# Reading an Interface Residue by Residue: A Nanobody on a Streptomyces Carbohydrate-Binding Protein

## The starting design and how it sits

The target is a carbohydrate-binding protein from an unclassified Streptomyces, and the sequence shown may be only one domain of it. The binder is a nanobody of 117 residues. Residues are numbered sequentially along each chain as shown.

Target sequence: MRLYADGPDAAGTLQAELATDVLGTTRGDAATGLLGSGDRFGFRRVQFGAGADRMTVRVAAPGRGVTGALQVRLDSPKGRIVGVLPVQATGGADTWQEQSAKLPHTVTGSHDVYVVAAGGARTAAVDWLTFGR

Starting design: QVQLVESGGGLVQSGDSLRLSCTASGRDFSLLLLGWYRQAPGKRRELVADIDPDGNTYYADSVKGRFTISRDNTKDTVYLQMNSLKPEDTAVYYCNAIDFWLQKDYWGKGTQVTVSS

Folding the sequences together gives this model.
Amino acid sequence: MRLYADGPDAAGTLQAELATDVLGTTRGDAATGLLGSGDRFGFRRVQFGAGADRMTVRVAAPGRGVTGALQVRLDSPKGRIVGVLPVQATGGADTWQEQSAKLPHTVTGSHDVYVVAAGGARTAAVDWLTFGR
Amino acid sequence: QVQLVESGGGLVQSGDSLRLSCTASGRDFSLLLLGWYRQAPGKRRELVADIDPDGNTYYADSVKGRFTISRDNTKDTVYLQMNSLKPEDTAVYYCNAIDFWLQKDYWGKGTQVTVSS
């Protein structure tokens, strides 16, 4: 049982299969299924501490070019957008790459974090994400 | 390319209100994160407020309850309504737009707001 005050460290690896809020996709043993527009997963009480201004997401994205975007939102699935990753196709649903984006403003403190797919029917499957500087 | 033009600054007295406007030209205004920053002499530029494409807002603690950010996507304009102004609000106010897709930000040239006691 996790102590009720804190959730995971934003600078650690936020494993998608351990997400605590999931809509429209399944959690597999190590990753989500392919996320389409509106699908999401989330983590409660993520600890950003003194701050993060970058995110890295391990994705698999079949198709070509930009397959969609993963929005990072705070505190609710429709909450404030703090980052967006335009996902580049990786060459297949089992072909994994790390892709990164800036957070335009440093995110600090403790927040619920939601990853929301937008702009594509098959944006990406996600293994994990992490925040840093 | 996005170009941002601010207006509405000026000299006012403590307790007065001002409304800043920023008109964007270029690309899809409705998809941008829009914000106002300010920079007082000798200080770092600080975020005052922003508003995302869904209308979610953020305010710095120093302006909560006094300032309101809004956007009108039909006029490609973002506004900052500043009520109950204080001398501490004196700064150059900059309009900012962030295109998450291109991972680029755009800045206006700024408009001076001066609040006398």

No laboratory binding measurements were used in these notes: structures and outcomes alike are computed. Whether any of these designs really binds is unknown.

In the starting model, CDR2 supplied most of the polar contacts. The binder's Asp50 formed a salt bridge with the target's Arg80 and a hydrogen bond to its His105, while Asp54 formed a salt bridge with the target's Arg73. Asp52 and Asn56 hydrogen-bonded to target backbone, at Ile81 and at Lys78 and Gly79 respectively. Tyr58 lay against Arg80 of the target.

CDR3 brought the greasy surface. Phe100 sat among the target's Ile81, Gly83, Val84 and Pro104, and Trp101 among its Val66, Ala69 and Pro86. Ile98 touched the target's Pro104, and Gln103 its Ala101. From the framework, Tyr37 and Leu47 leaned on the target's His105. Each trial below changed one or two binder residues in the best design so far, called the baseline.

## CDR1, facing His105

Trial 1 tested the mutation p.Leu33Gln, in CDR1. Predicted affinity fell, and the baseline stayed as it was. Leu33 had made only a light contact with the target's His105, and the model could not place Gln33 reliably. Glutamine is polar where leucine is greasy, so the loss of leucine's nonpolar surface may be part of the reason.

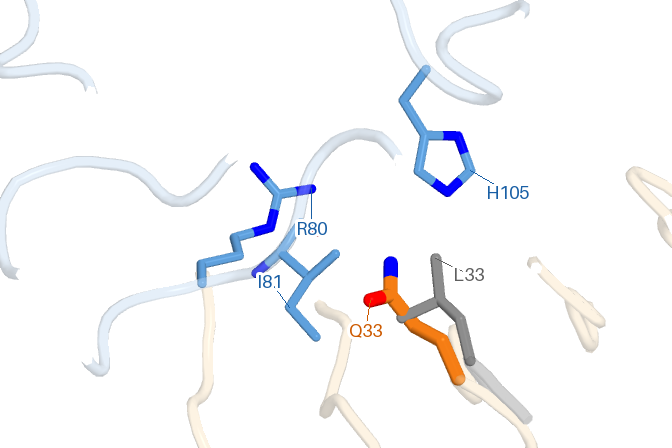
Close-up of p.Leu33Gln, with the old side chain in gray, the new one in orange and the target's Arg80, Ile81 and His105 in blue. Here and below, any dashes link polar atoms that lie close in one sampled model; the text follows the consensus of the predictions, so the two can differ.

Trial 2 tested p.Asp28Ile, also in CDR1. The prediction barely moved, so the mutation was not carried forward. Neither Asp28 nor Ile28 had a lasting contact with the target. A switch from a charged to a greasy side chain is a drastic one, and its small effect probably reflects that distance from the interface.

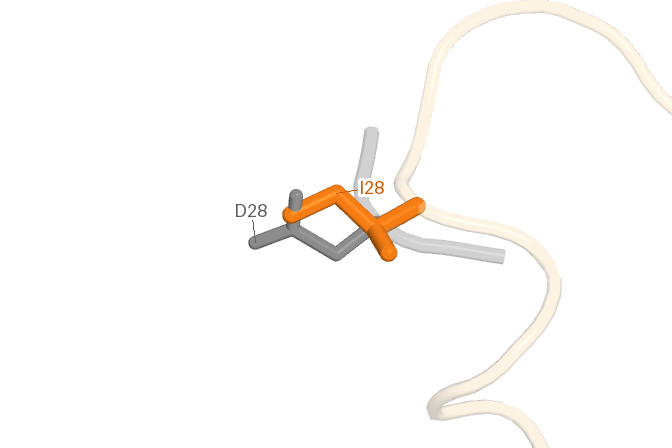
Close-up of p.Asp28Ile, where no target residue is close enough to be drawn.

## CDR3, from Pro104 to the strand at Ala101

Trial 3 tested p.Ile98Val, in CDR3. The mutation came out ahead in the prediction and became the new baseline. Val98 kept the contact Ile98 had made with the target's Pro104. Elsewhere, the binder's Leu33 and Asp50 now packed against the target's His105. Valine is slightly smaller than isoleucine, which may have let the neighboring residues settle closer, though the contacts do not prove it.

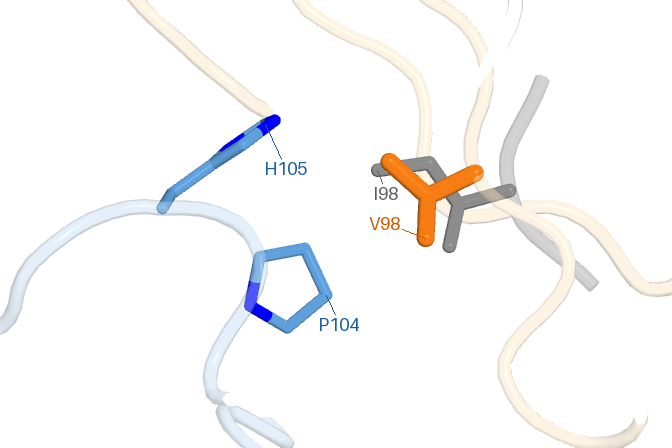
Close-up of p.Ile98Val, with the target's Pro104 and His105.

Trial 4 combined p.Asn56Ser/p.Gln103Arg, the first in CDR2 and the second in CDR3. Predicted affinity fell by a large margin, and the baseline was kept. In that baseline, Asn56 hydrogen-bonded to the backbone of the target's Lys78 and Gly79 and rested on Gly79 and Arg80. Gln103 hydrogen-bonded to the backbone of the target's Val84 and Lys102 and rested on Ala101. Neither replacement could be placed with confidence. Arginine would bring positive charge near the target's Lys102, a likely source of repulsion, but the pair does not show which mutation did the harm.

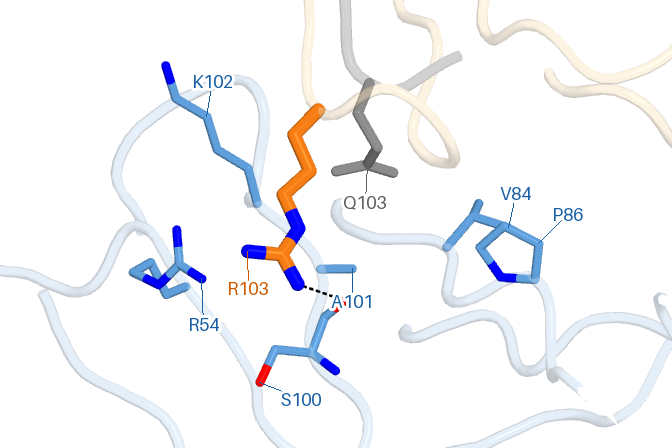
Close-up of p.Gln103Arg, with target residues including Val84, Ala101 and Lys102.

## The Arg80 contact and the end of CDR3

Trial 5 combined p.Tyr58Phe/p.Lys104Glu, in CDR2 and CDR3. The pair came out ahead, and both mutations entered the baseline. Phe58 kept the contact Tyr58 had made with the target's Arg80, so the aromatic ring was retained and only the hydroxyl was lost. Residue 104 had no lasting contact with the target either as lysine or as glutamate. Since this face of the target is rich in arginine and lysine, trading a positive charge for a negative one may have helped, but the two contributions cannot be separated.

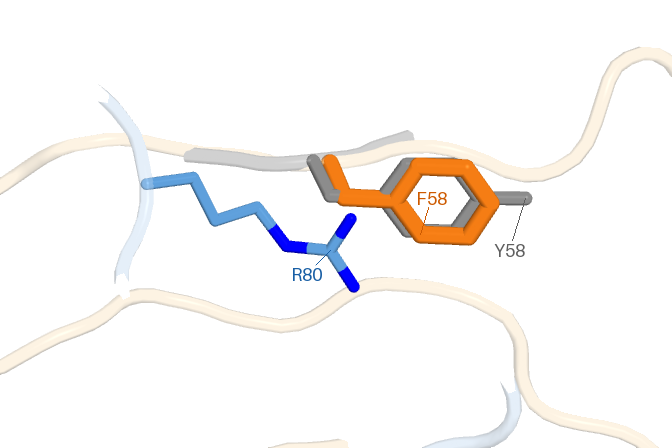
Close-up of p.Tyr58Phe, with the target's Arg80.

Trial 6 tested p.Asp105Leu, at the end of CDR3. Predicted affinity dropped sharply, and the mutation was left out. This happened even though Leu105 gained contact: Asp105 had no lasting one, while Leu105 packed against the target's Pro104 and His105. Tyr37 also gained a hydrogen bond to that histidine, and Asp52 a salt bridge with the target's Arg73. In exchange, Leu33 and Leu47 lost their packing on His105, and Asp50 lost its hydrogen bond there. The new greasy contact probably came at the expense of existing ones.

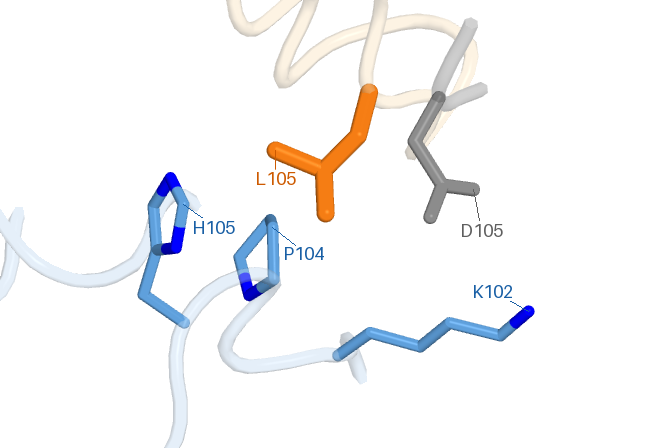
Close-up of p.Asp105Leu, with the target's Lys102, Pro104 and His105.

## The CDR1 core and the Phe100 contact

Trial 7 combined p.Gly35His/p.Phe100Leu, in CDR1 and CDR3. The result was a large predicted loss, and the baseline did not change. Gly35 had only grazed the target's His105, whereas Phe100 was packed among five target residues: Ile81, Val82, Gly83, Val84 and Pro104. Neither new side chain could be placed reliably. Histidine is far bulkier than glycine, and leucine lacks the aromatic ring of phenylalanine. Either change could plausibly hurt, and the trial does not say which did.

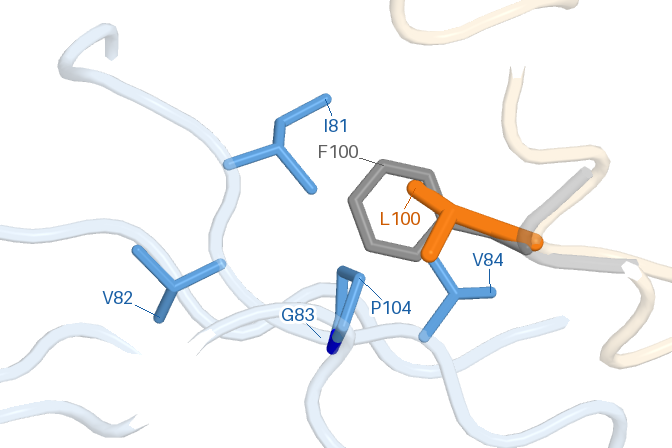
Close-up of p.Phe100Leu, with the target's Ile81, Val82, Gly83, Val84 and Pro104.

Trial 8 tested p.Leu34Phe, in CDR1. Predicted affinity rose, and Phe34 joined the baseline. Leucine and phenylalanine alike made only a faint contact with the target's His105, so the contacts do not explain the gain. The larger aromatic side chain may act through the binder's own packing, but that is a guess.

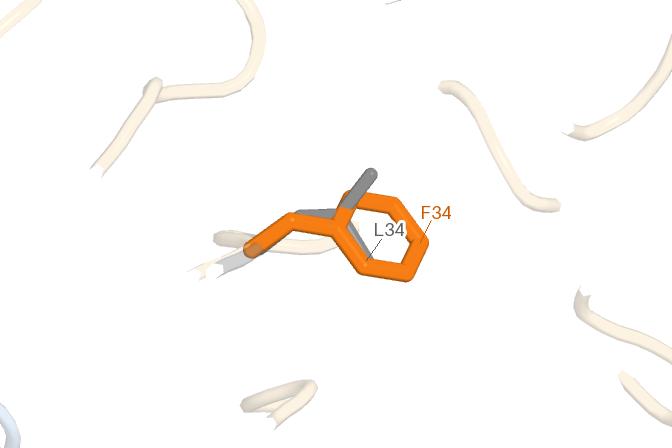
Close-up of p.Leu34Phe, where no target residue is close enough to be drawn.

## The CDR2 turn at Pro53 and the end of CDR3

Trial 9 combined p.Pro53Phe/p.Asp105Leu, in CDR2 and CDR3. It came out far behind in the prediction, and the baseline held. Pro53 had lightly touched the target's Ile81, and Phe53 packed against it. Leu105 again reached the target's Pro104 and His105. Tyr37 gained a hydrogen bond to His105, while Leu47 and Asp50 packed on the target's Arg80. Leu33 lost its packing on both Pro104 and His105, however, and Leu47 lost its own on His105. Added greasy bulk seems to have rearranged the interface rather than extended it. Asp105Leu had already fared badly alone, but the share due to Phe53 is not visible here.

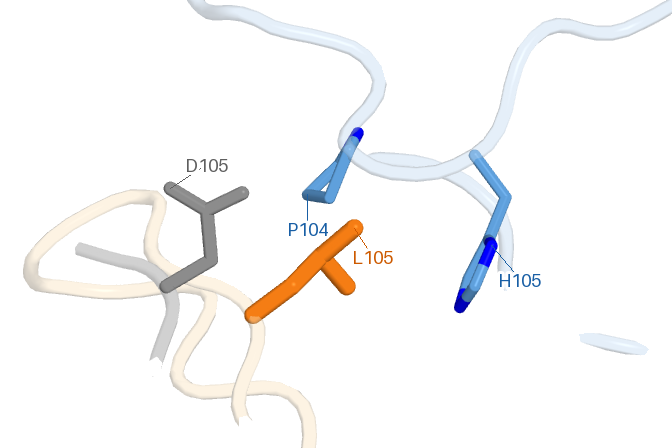
Close-up of p.Asp105Leu from the double mutant, with the target's Pro104 and His105.

Trial 10 combined p.Pro53Phe/p.Leu102Lys, in CDR2 and CDR3. Again predicted affinity fell steeply, and neither mutation was kept. Phe53 packed on the target's Ile81, while residue 102 had no lasting target contact before or after. Leu33 lost its packing on the target's Pro104, and Asn56 its packing on Gly79. A lysine adds positive charge beside an already basic surface, which may be unhelpful, but the pair leaves the blame undivided.

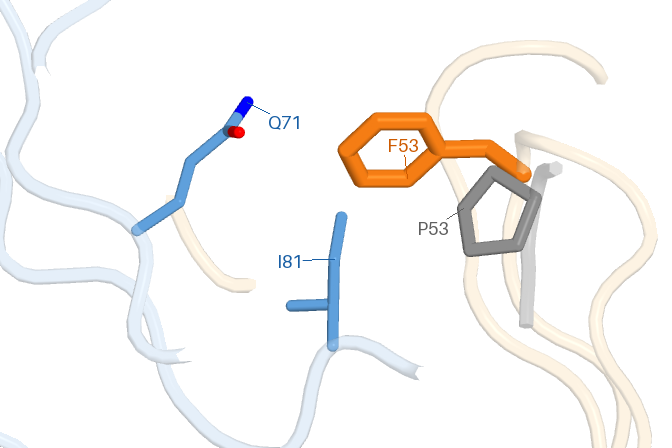
Close-up of p.Pro53Phe from the double mutant, with the target's Gln71 and Ile81.

Trial 11 tested p.Pro53Phe by itself. The predicted loss was large, and proline stayed in the baseline. With no partner mutation, this result belongs to position 53. Phe53 made only slight contact with the target's Gln71 and Ile81. Around it, Leu33 moved its packing from the target's Pro104 and His105 to Ile81, and Leu47 moved from His105 to Arg80. Asp52 gained a salt bridge with the target's Arg73, which evidently did not compensate. Phenylalanine is much larger than proline, and its bulk probably disturbed the neighbors.

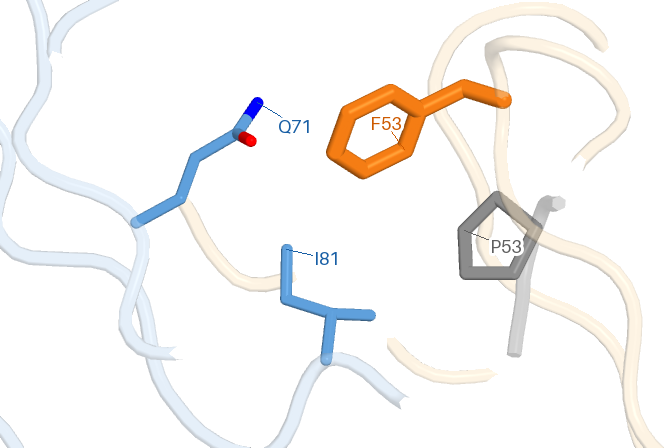
Close-up of p.Pro53Phe on its own, with the target's Gln71 and Ile81.

Trial 12 tested p.Asp105Leu alone on the current baseline. It too came out far behind, so aspartate remained. Leu105 packed on the target's Pro104 and His105, and Tyr37 gained a hydrogen bond to His105. Leu33 left those same two target residues for Ile81, and Leu47 left His105 for Arg80. As before, a greasy side chain at 105 appears to crowd out contacts the baseline already had.

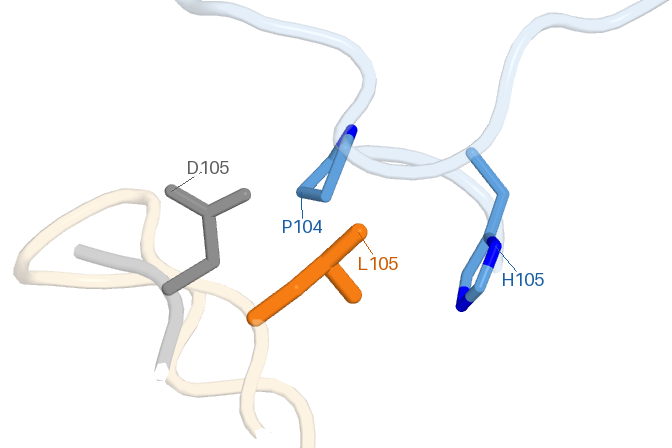
Close-up of p.Asp105Leu on its own, with the target's Pro104 and His105.

## Position 33 against Pro104 and His105

Trial 13 tested p.Leu33Trp, in CDR1. Predicted affinity fell heavily, and leucine was retained. In the current baseline, Leu33 packed on the target's Pro104 and His105. Trp33 packed instead on the target's Ile81 and Val84 and hydrogen-bonded to the backbone of Ile81. Tryptophan is much larger than leucine, and probably could not fit the same space.

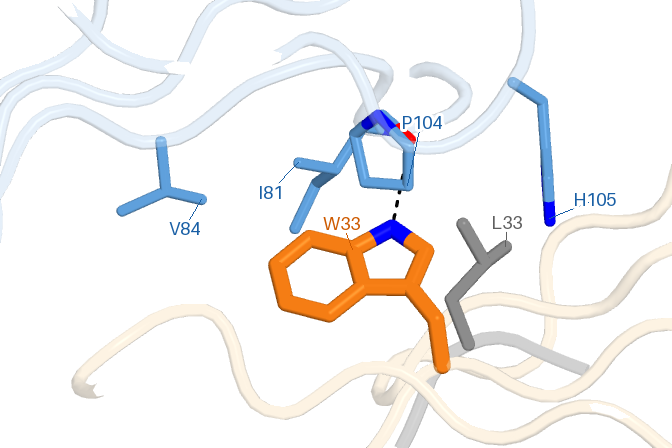
Close-up of p.Leu33Trp, with the target's Ile81, Val84, Pro104 and His105.

Trial 14 tested p.Leu33Ile at the same position. This also brought a large predicted loss, and the baseline stood. Ile33 packed on the target's Ile81 and no longer on Pro104 or His105. Trp101 gained contact with the target's Gly68, while Phe100 lost its contact with Val82. Isoleucine is as greasy as leucine and has the same number of atoms, so the difference probably lies in shape.

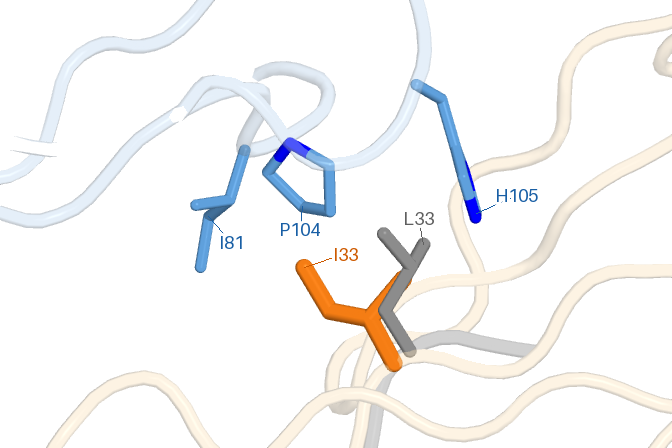
Close-up of p.Leu33Ile, with the target's Ile81, Pro104 and His105.

Trial 15 combined p.Leu33Phe/p.Phe100Ile, in CDR1 and CDR3. The pair fell far behind in the prediction and was dropped. Neither new side chain had a trustworthy position, so their contacts cannot be described. Isoleucine has no aromatic ring to replace that of Phe100, which may matter at so well-buried a contact, but Phe33 could equally be at fault.

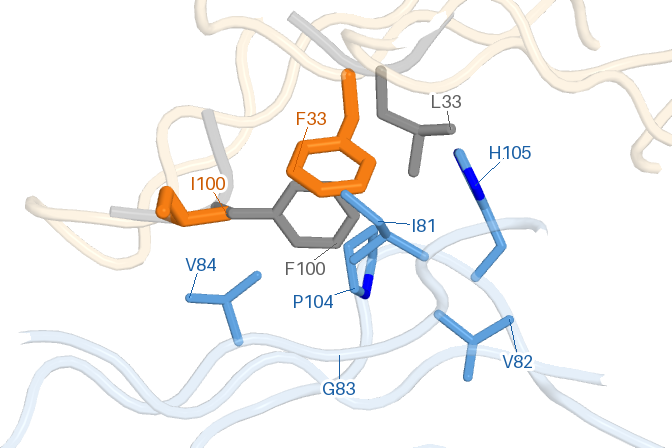
Close-up of p.Leu33Phe/p.Phe100Ile, with target residues including Ile81, Val84, Pro104 and His105.

Trial 16 combined p.Leu102Lys/p.Asp105Leu, both in CDR3. A steep predicted fall followed, and the baseline was unchanged. Lys102 made no lasting target contact. The other shifts matched those of Asp105Leu alone: Leu105 on the target's Pro104 and His105, Leu33 moved to Ile81, Leu47 moved to Arg80, and a Tyr37 hydrogen bond to His105. The leucine at 105 is probably enough to account for the loss, leaving the effect of Lys102 unknown.

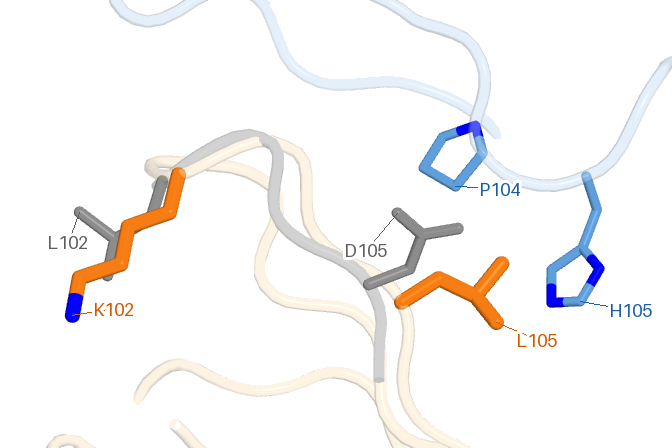
Close-up of p.Leu102Lys/p.Asp105Leu, with the target's Pro104 and His105.

## The acidic side of CDR2, and CDR1 beside it

Trial 17 combined p.Asp54Tyr/p.Thr57His, both in CDR2. Predicted affinity fell by a wide margin, and neither was adopted. Asp54 had held a salt bridge with the target's Arg73, and Thr57 had brushed its Arg80. The new side chains could not be placed with confidence. Tyrosine has no negative charge to offer Arg73, a likely part of the loss, though His57 was changed at the same time.

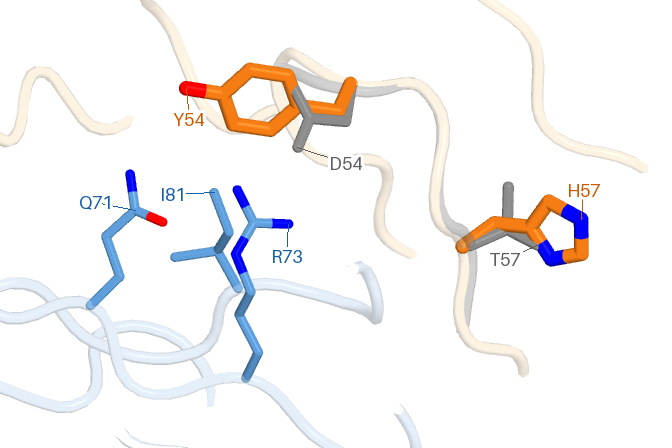
Close-up of p.Asp54Tyr/p.Thr57His, laid onto the earlier design's pose, with the target's Gln71, Arg73 and Ile81.

Trial 18 combined p.Leu33Phe/p.Pro53Thr, in CDR1 and CDR2. It finished far behind the baseline in the prediction and was not kept. Phe33 still packed on the target's His105 but no longer on Pro104, and Thr53 touched Ile81 as lightly as proline had. Phe100 lost its contact with the target's Val82. The larger ring at 33 may fit less well than leucine, but the pairing leaves this open.

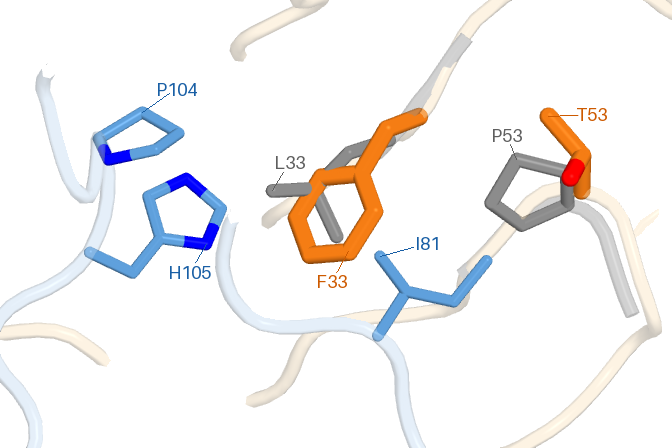
Close-up of p.Leu33Phe/p.Pro53Thr, with the target's Ile81, Pro104 and His105.

## The final design and what this target wants

The best design overall is the baseline set in trial 8, which carries p.Leu34Phe/p.Tyr58Phe/p.Ile98Val/p.Lys104Glu. Its predicted affinity is far above that of the start, although the modelled interface is held with only moderate confidence.

Final design: QVQLVESGGGLVQSGDSLRLSCTASGRDFSLLLFGWYRQAPGKRRELVADIDPDGNTFYADSVKGRFTISRDNTKDTVYLQMNSLKPEDTAVYYCNAVDFWLQEDYWGKGTQVTVSS

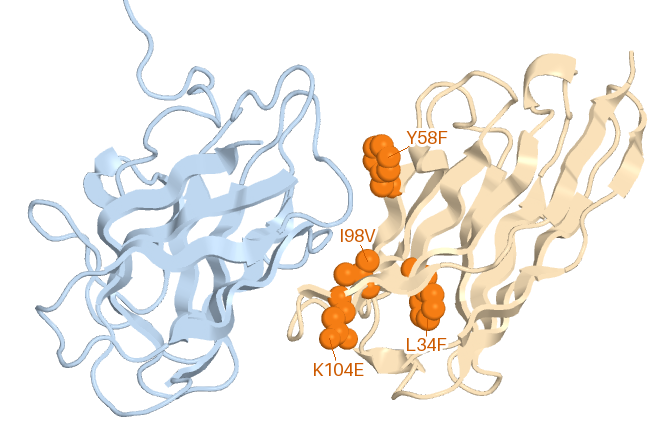
The whole final complex, with the target in pale blue, the binder in pale orange and the side chains that differ from the start as orange spheres.

The predictions favor a binder that meets this target with acids on one side and greasy side chains on the other. In CDR2, the modelled salt bridges from Asp50 to the target's Arg80 and from Asp54 to its Arg73 suit a basic surface. Position 54 was tested only alongside 57, and position 50 not at all, so keeping both acids is sensible rather than proven. An aromatic side chain at 58 can rest on the target's Arg80, and phenylalanine is acceptable there. Asn56 and Gln103 hydrogen-bond to target backbone and are worth keeping, though they were only ever changed together.

Position 33 has the clearest demand. Leucine, packed on the target's Pro104 and His105, was predicted better than glutamine, tryptophan or isoleucine, each tried alone; phenylalanine failed only in pairs. Proline at 53 is favored over phenylalanine, while threonine there was never isolated. Phe100 fills the greasy patch formed by the target's Ile81, Val82, Gly83, Val84 and Pro104, and leucine and isoleucine both appeared there in losing pairs, so an aromatic ring looks the safer choice. A small greasy residue such as valine suits position 98, beside the target's Pro104.

The main thing to avoid is a greasy side chain at 105. Leucine there gained contacts every time, and predicted affinity fell sharply every time. More contact is not the same as a better interface: the predictions favor changes that leave the packing around the target's His105 and Pro104 undisturbed.